# Fitting a minibinder to a SUKH-4 immunity protein

A phenylalanine projects from a helix of the SUKH-4 immunity protein from Streptosporangiaceae, with a tyrosine and acidic side chains around it. This patch is the target of a 65-residue minibinder. All structures and outcomes here are computed predictions, not measurements.

Target sequence: MSPPDIAHHRGLVARWMRDPACVTWCSALDVAQAARCFGADPGAGVPMTFTDAEFEHYDEGRECVVIGSLDGWTLAIEPNGGEARSSGVLAALSRGGRALSLYWNGPVHVELNYAVQGRFVAEVPRSPVADWPAAIRDVVAPHLSGMTFPPDDRWRTDAFTLAARLSGTQLTDRWLETEHLRFVI

Starting binder: MSAEENERIAALAQRLIDQDTEEGFKEVFAIVKALRAAGEKAIAAKVFHLLLNGVQASRDRKRRQ

Backbone model:
Amino acid sequence: MSPPDIAHHRGLVARWMRDPACVTWCSALDVAQAARCFGADPGAGVPMTFTDAEFEHYDEGRECVVIGSLDGWTLAIEPNGGEARSSGVLAALSRGGRALSLYWNGPVHVELNYAVQGRFVAEVPRSPVADWPAAIRDVVAPHLSGMTFPPDDRWRTDAFTLAARLSGTQLTDRWLETEHLRFVI
Amino acid sequence: MSAEENERIAALAQRLIDQDTEEGFKEVFAIVKALRAAGEKAIAAKVFHLLLNGVQASRDRKRRQ
Repeated sequence: MSPPDIAHHRGLVARWMRDPACVTWCSALDVAQAARCFGADPGAGVPMTFTDAEFEHYDEGRECVVIGSLDGWTLAIEPNGGEARSSGVLAALSRGGRALSLYWNGPVHVELNYAVQGRFVAEVPRSPVADWPAAIRDVVAPHLSGMTFPPDDRWRTDAFTLAARLSGTQLTDRWLETEHLRFVI
Repeated sequence: MSAEENERIAALAQRLIDQDTEEGFKEVFAIVKALRAAGEKAIAAKVFHLLLNGVQASRDRKRRQ
């Protein structure tokens, strides 16, 4: 029997996160500040749900990020994007705190990135925790209960759960059904 | 739209998705566009999610082959 938060994120991923995307948890920046790190005009945000932003990508080729508040952190989701994989972008997003991004494009190209206080710390491709750089492994060690990071798509579910534990946040259906600010990038 | 109409649309979309063909997927995307143009955002989002799930399931089947 999986811990409740692992089961929660398994359901969330199945319902919402089948297509490529990059999700970023940002501890210290607000929505406008995060938008600037993505190279967007913070005054040009448009109310939009994640699903509508996904649709715009397919219909119009729009590159964008949806940014909103989640339990005191700022959450950014790039439908079919990956700007927060970049060490420069994620480092900027970590200013004053921490930032963690989870990117996927298919089952193999999955990675977890971590930055602290304006400095990029680690890129972790889909791999066993024992192989992770010590800097991120030490940070995550208290949060690993019930997670094995297996070499299949459950690795990503475990990564979502890990991000939730590290940030003290929980991404929900309600958040994803709510309009946040979409920025063109 | 009524709940009955939404169920019929979702059932049609799922049948097209189950064909597991590019043509079927394109037809479902056209349904999503038409629903959005008609202002039917809730059912459009539901059908779009069915499509994305179906495309991913199709990719998973082909990967295992």

That phenylalanine is target F55. In the starting design, the first lead, it meets F29, V32, K33 and R36 from the binder's second helix and F48 from its third.

## Variant 1: R36K and F48I

Imagine a binder that differs from the current lead only by R36K and F48I. How would its affinity compare?

Result: Far lower predicted affinity. Binder R36 forms a salt bridge with target D52 and leans on F55, while binder F48 lies against target E54, F55 and Y58. The variant has no reliable placement. Losing arginine's broad charged tip, the aromatic ring or both may be responsible.

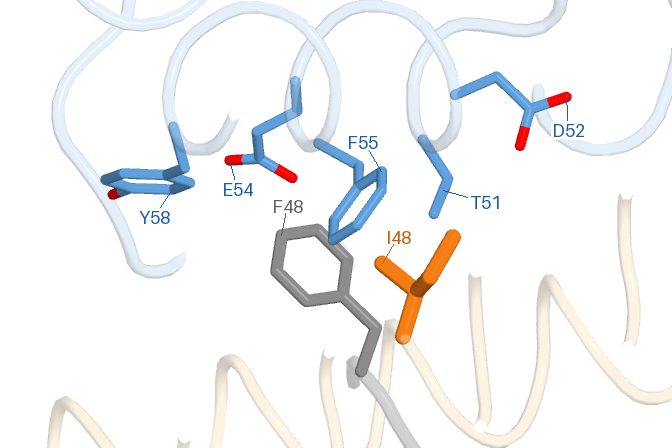
F48I beside target E54, F55 and Y58, with the old side chain gray, the new one orange and target residues blue. In every panel, a dashed line is a polar contact in that particular model; the discussion ignores those that don't recur across predictions.

## Variant 2: N6S and D60R

Is binding increased, decreased or unchanged by N6S and D60R?

Result: Essentially unchanged in the prediction, so neither is kept. Binder position 6, in the first helix, makes no lasting contact either way. On the third helix, R60 brings a positive charge near target R18, while binder Q56 gains a hydrogen bond to target D19. These effects may cancel.

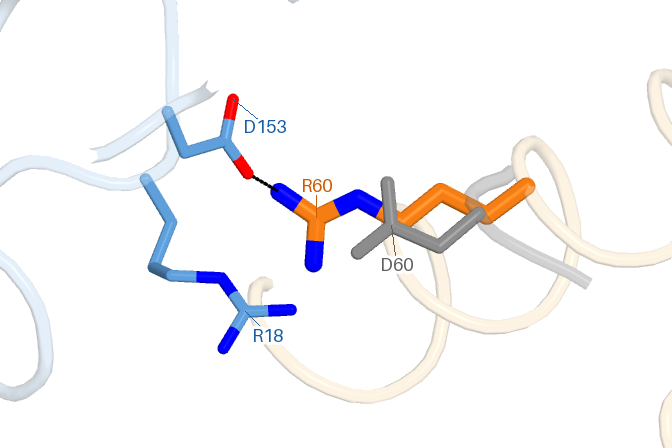
D60R with target R18 and D153.

## Variant 3: F29L and R36S

What is the expected affinity change with F29L and R36S?

Result: A large decrease. In the lead, binder F29 covers target F55, Y58 and D59. Leucine offers less surface, and serine cannot replace the salt bridge from binder R36 to target D52. Either loss could explain why no convincing complex emerges.

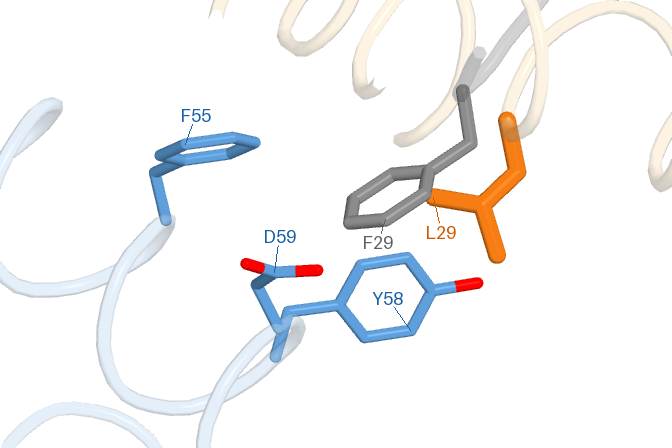
F29L with target F55, Y58 and D59.

## Variant 4: K33D and Q56M

In which direction, if any, does binding move with K33D and Q56M?

Result: Sharply downward, by prediction. Binder K33 rests on target F55 and pairs with D59, whereas binder Q56 only grazes target R18. The variant's placement is uncertain. Aspartate facing aspartate is a plausible cause, although the methionine may contribute.

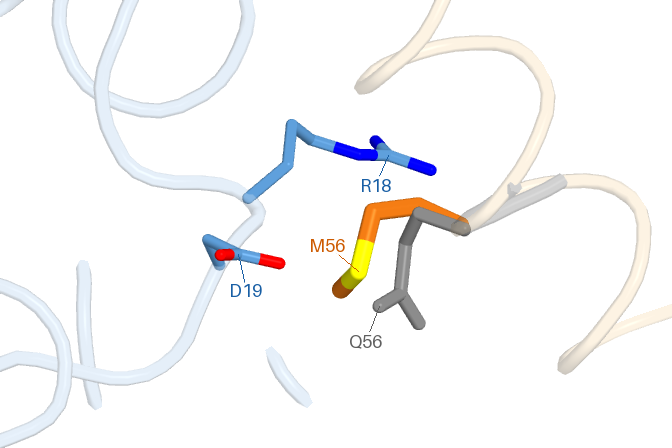
Q56M near target R18 and D19, with the variant overlaid on the lead's pose.

## Variant 5: A45L and N53R

Does the variant with A45L and N53R retain less affinity than the current lead?

Result: Yes, it is predicted to retain less. On the binder's third helix, A45 just reaches target T51 and N53 brushes target R18. Leucine might crowd the threonine, or the arginines might repel, but there is no dependable pose to show either.

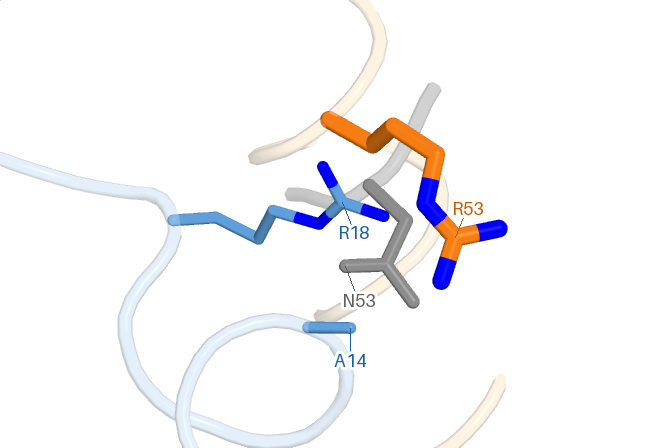
N53R with target A14 and R18.

## Variant 6: F48H and N53G

Do F48H and N53G disrupt association with the target?

Result: Yes, modelled association is severely disrupted, and the binder finds no settled position. Histidine puts a smaller, more polar ring where binder F48 meets target F55 and Y58. Glycine may also loosen the third helix, and the two effects cannot be separated.

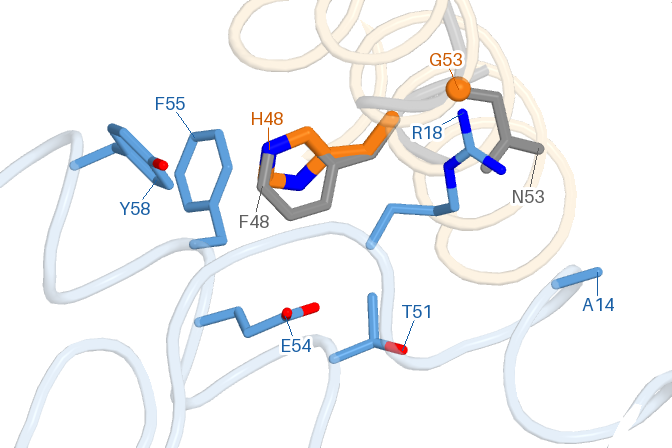
F48H and N53G overlaid on the lead's pose, near target R18, E54, F55 and Y58.

## Variant 7: D60Y

Suppose the only change is D60Y. How would affinity compare?

Result: Higher predicted affinity, making this the current lead. Binder D60 has no stable partner, but tyrosine reaches P107 in a target loop. Aromatic rings often sit well against proline, which may explain the gain. Binder Q56 also now touches target D19 and hydrogen-bonds to it.

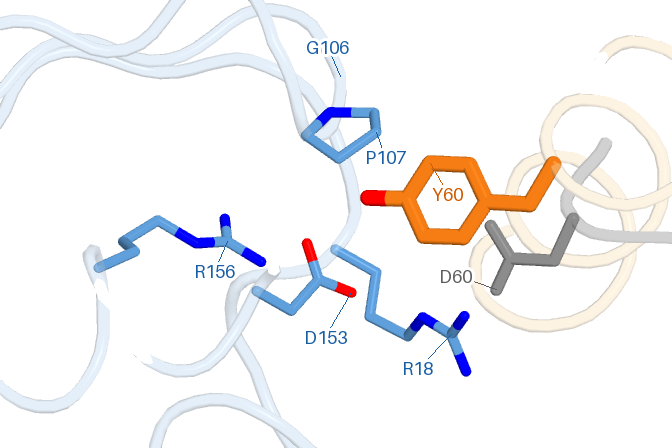
D60Y with target R18, G106 and P107.

## Variant 8: A57Q

Does A57Q increase binding, decrease it or leave it unchanged?

Result: Predicted binding decreases, so alanine stays. Neither residue at this third-helix position steadily touches the target. Binder N53 loses its contact with target R18, suggesting an indirect effect whose cause the contacts do not reveal.

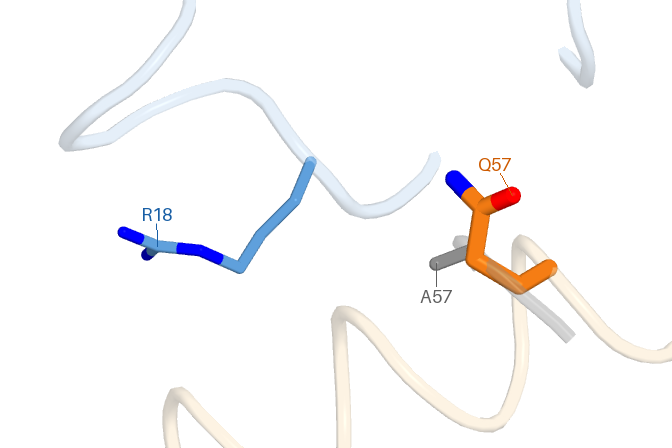
A57Q with target R18.

## Variant 9: H49F

What affinity change is expected from H49F?

Result: A steep decrease. Binder H49, on the third helix, sits against target W16 and T51 and hydrogen-bonds to T51. Phenylalanine cannot make that bond, and the variant cannot be placed reliably. This particular lead may depend on the polar link.

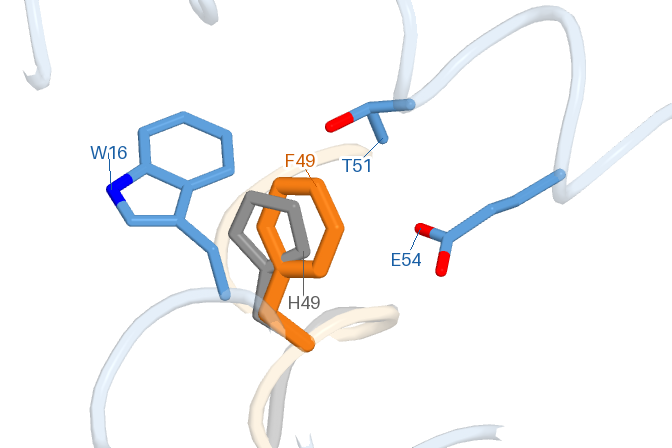
H49F overlaid on the lead's pose, beside target W16, T51 and E54.

## Variant 10: R59S and Y60F

Which way, if either, do R59S and Y60F shift binding?

Result: Downward: computed binding deteriorates. Binder R59 hydrogen-bonds to target N105, and binder Y60 rests on target P107. Neither replacement holds a contact. Serine is probably too short, and tyrosine's hydroxyl may matter too.

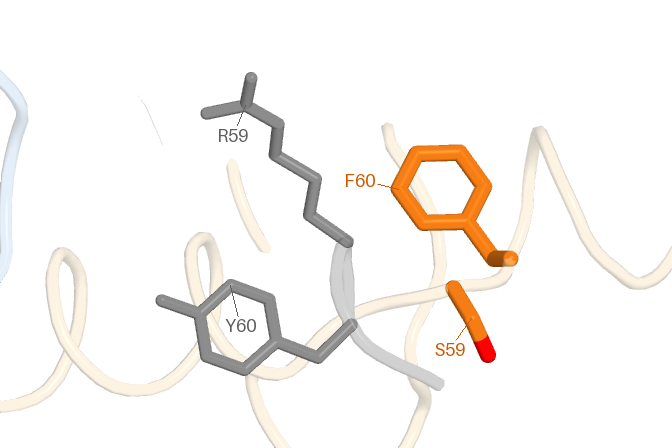
Y60F and R59S, with the old binder overlaid on the new pose and no target residue near enough to draw.

## Variant 11: R36M

Does R36M leave the binder with less affinity than the current lead?

Result: Yes, far less is predicted, with no trustworthy pose. Methionine could plausibly still lie against target F55, but it has no charge to pair with target D52. This lone change shows that binder R36 matters, probably through its salt bridge.

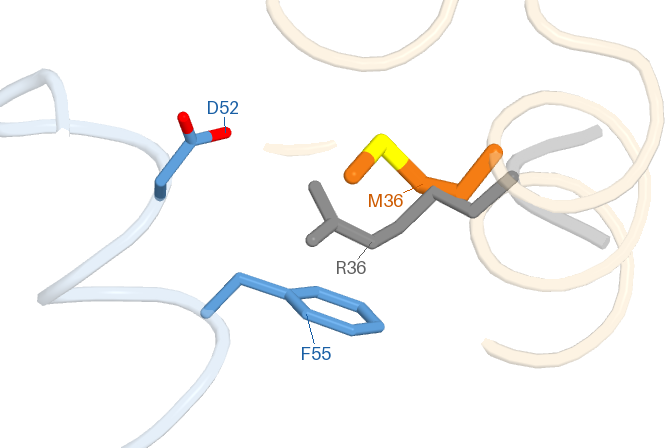
R36M with target D52 and F55.

## Variant 12: H49Y and R59Y

Is association disrupted by H49Y and R59Y?

Result: Yes, predicted association weakens. Binder Y49 keeps histidine's contacts with target W16 and T51, reaches R18 and adds a hydrogen bond to E54. However, binder Y59 loses the link to target N105, and binder Q56 leaves target D19 for the backbone of R18. The losses apparently outweigh the additions.

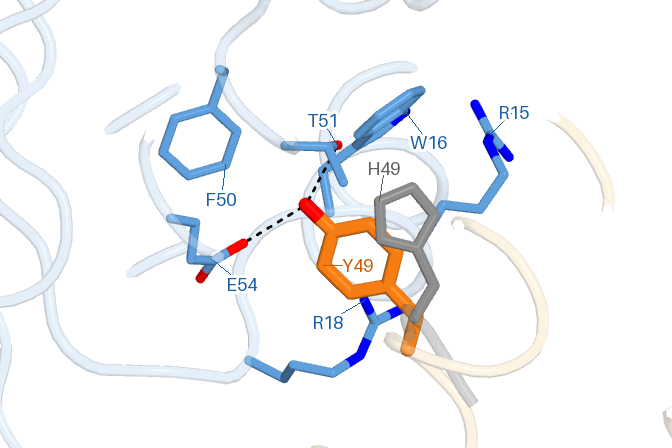
H49Y with target W16, R18, T51 and E54.

## Variant 13: K33H

Imagine the current lead with only K33H added. How would its affinity compare?

Result: Lower predicted affinity. Histidine still lies against target F55, but the salt bridge to target D59 disappears. A shorter, mostly neutral side chain seems to do only part of lysine's job.

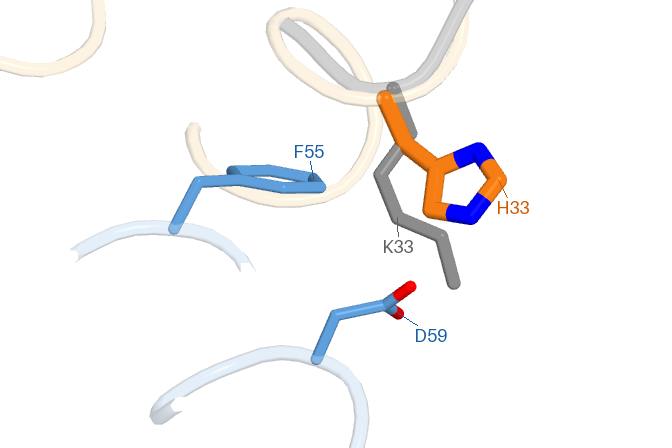
K33H with target F55 and D59.

## Variant 14: A45Q and N53D

With A45Q and N53D, is binding increased, decreased or unchanged?

Result: Increased in the prediction, and both join D60Y in the current lead. Binder Q45 extends onto target W16 and T51, while binder D53 adds a salt bridge to target R18. Either or both may supply the gain. Meanwhile, binder H49 switches its hydrogen bonding from target T51 to R18, and binder K41 loses its salt bridge with target D52.

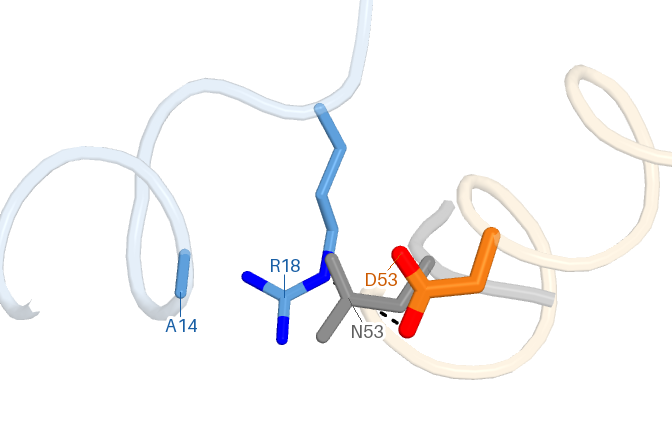
N53D with target A14 and R18.

## Variant 15: F29I and H49F

What is the expected affinity change for F29I with H49F?

Result: A large increase, and both are kept. Binder I29 holds target F55 and Y58 but leaves D59, against which binder K33 now packs. Binder F49 stays against target W16 and R18 without histidine's hydrogen bonds.

H49F alone fares badly in variant 9. Here the lead already lacks the bond to target T51, and binder D53 engages target R18, so a polar ring may be dispensable. F29I could also drive the gain; neither change can be credited alone.

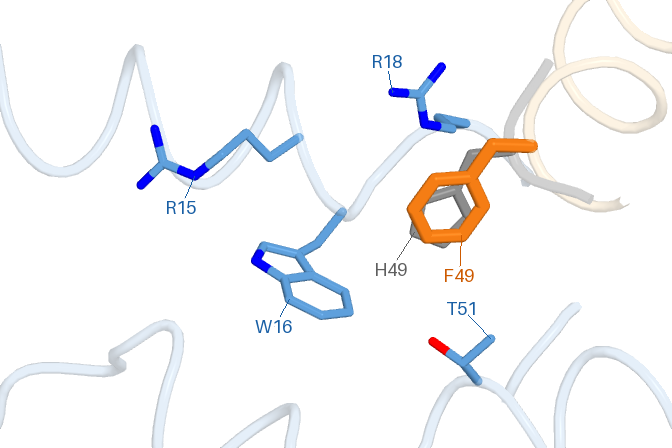
H49F with target R15, W16, R18 and T51.

## What does this target want from a binder?

The best design overall is variant 15, which carries F29I, A45Q, H49F, N53D and D60Y and is predicted to bind far better than the start.

Final binder: MSAEENERIAALAQRLIDQDTEEGFKEVIAIVKALRAAGEKAIAQKVFFLLLDGVQASRYRKRRQ

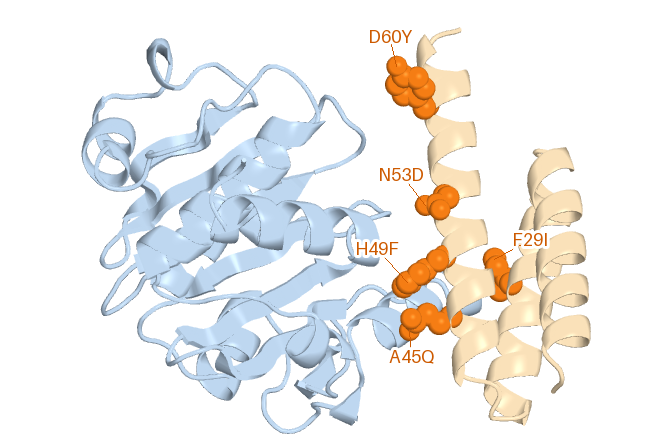
The whole final complex, with the target pale blue, the binder pale orange and side chains that differ from the start as orange spheres.

The predictions favor hydrophobic cover over target F55 and Y58, supplied by binder I29, V32, aromatic F48 and L52. Beside it, they favor long, positive side chains: binder K33 for target D59 and binder R36 for target D52.

Around target W16, R18 and D19, they favor binder Q45, acidic D53 and hydrogen-bonding Q56. Binder F49 succeeds only in the design that also carries I29, Q45 and D53. Near the binder's end, R59 and Y60 are worth keeping, although their earlier contacts with target N105 and P107 are not among the final design's main ones.

The predictions argue against removing the positive charge at binder position 33 or 36, and against glutamine at 57. Replacing the binder's F48, or putting arginine or glycine at 53, also looks unfavorable, though that evidence comes only from paired changes.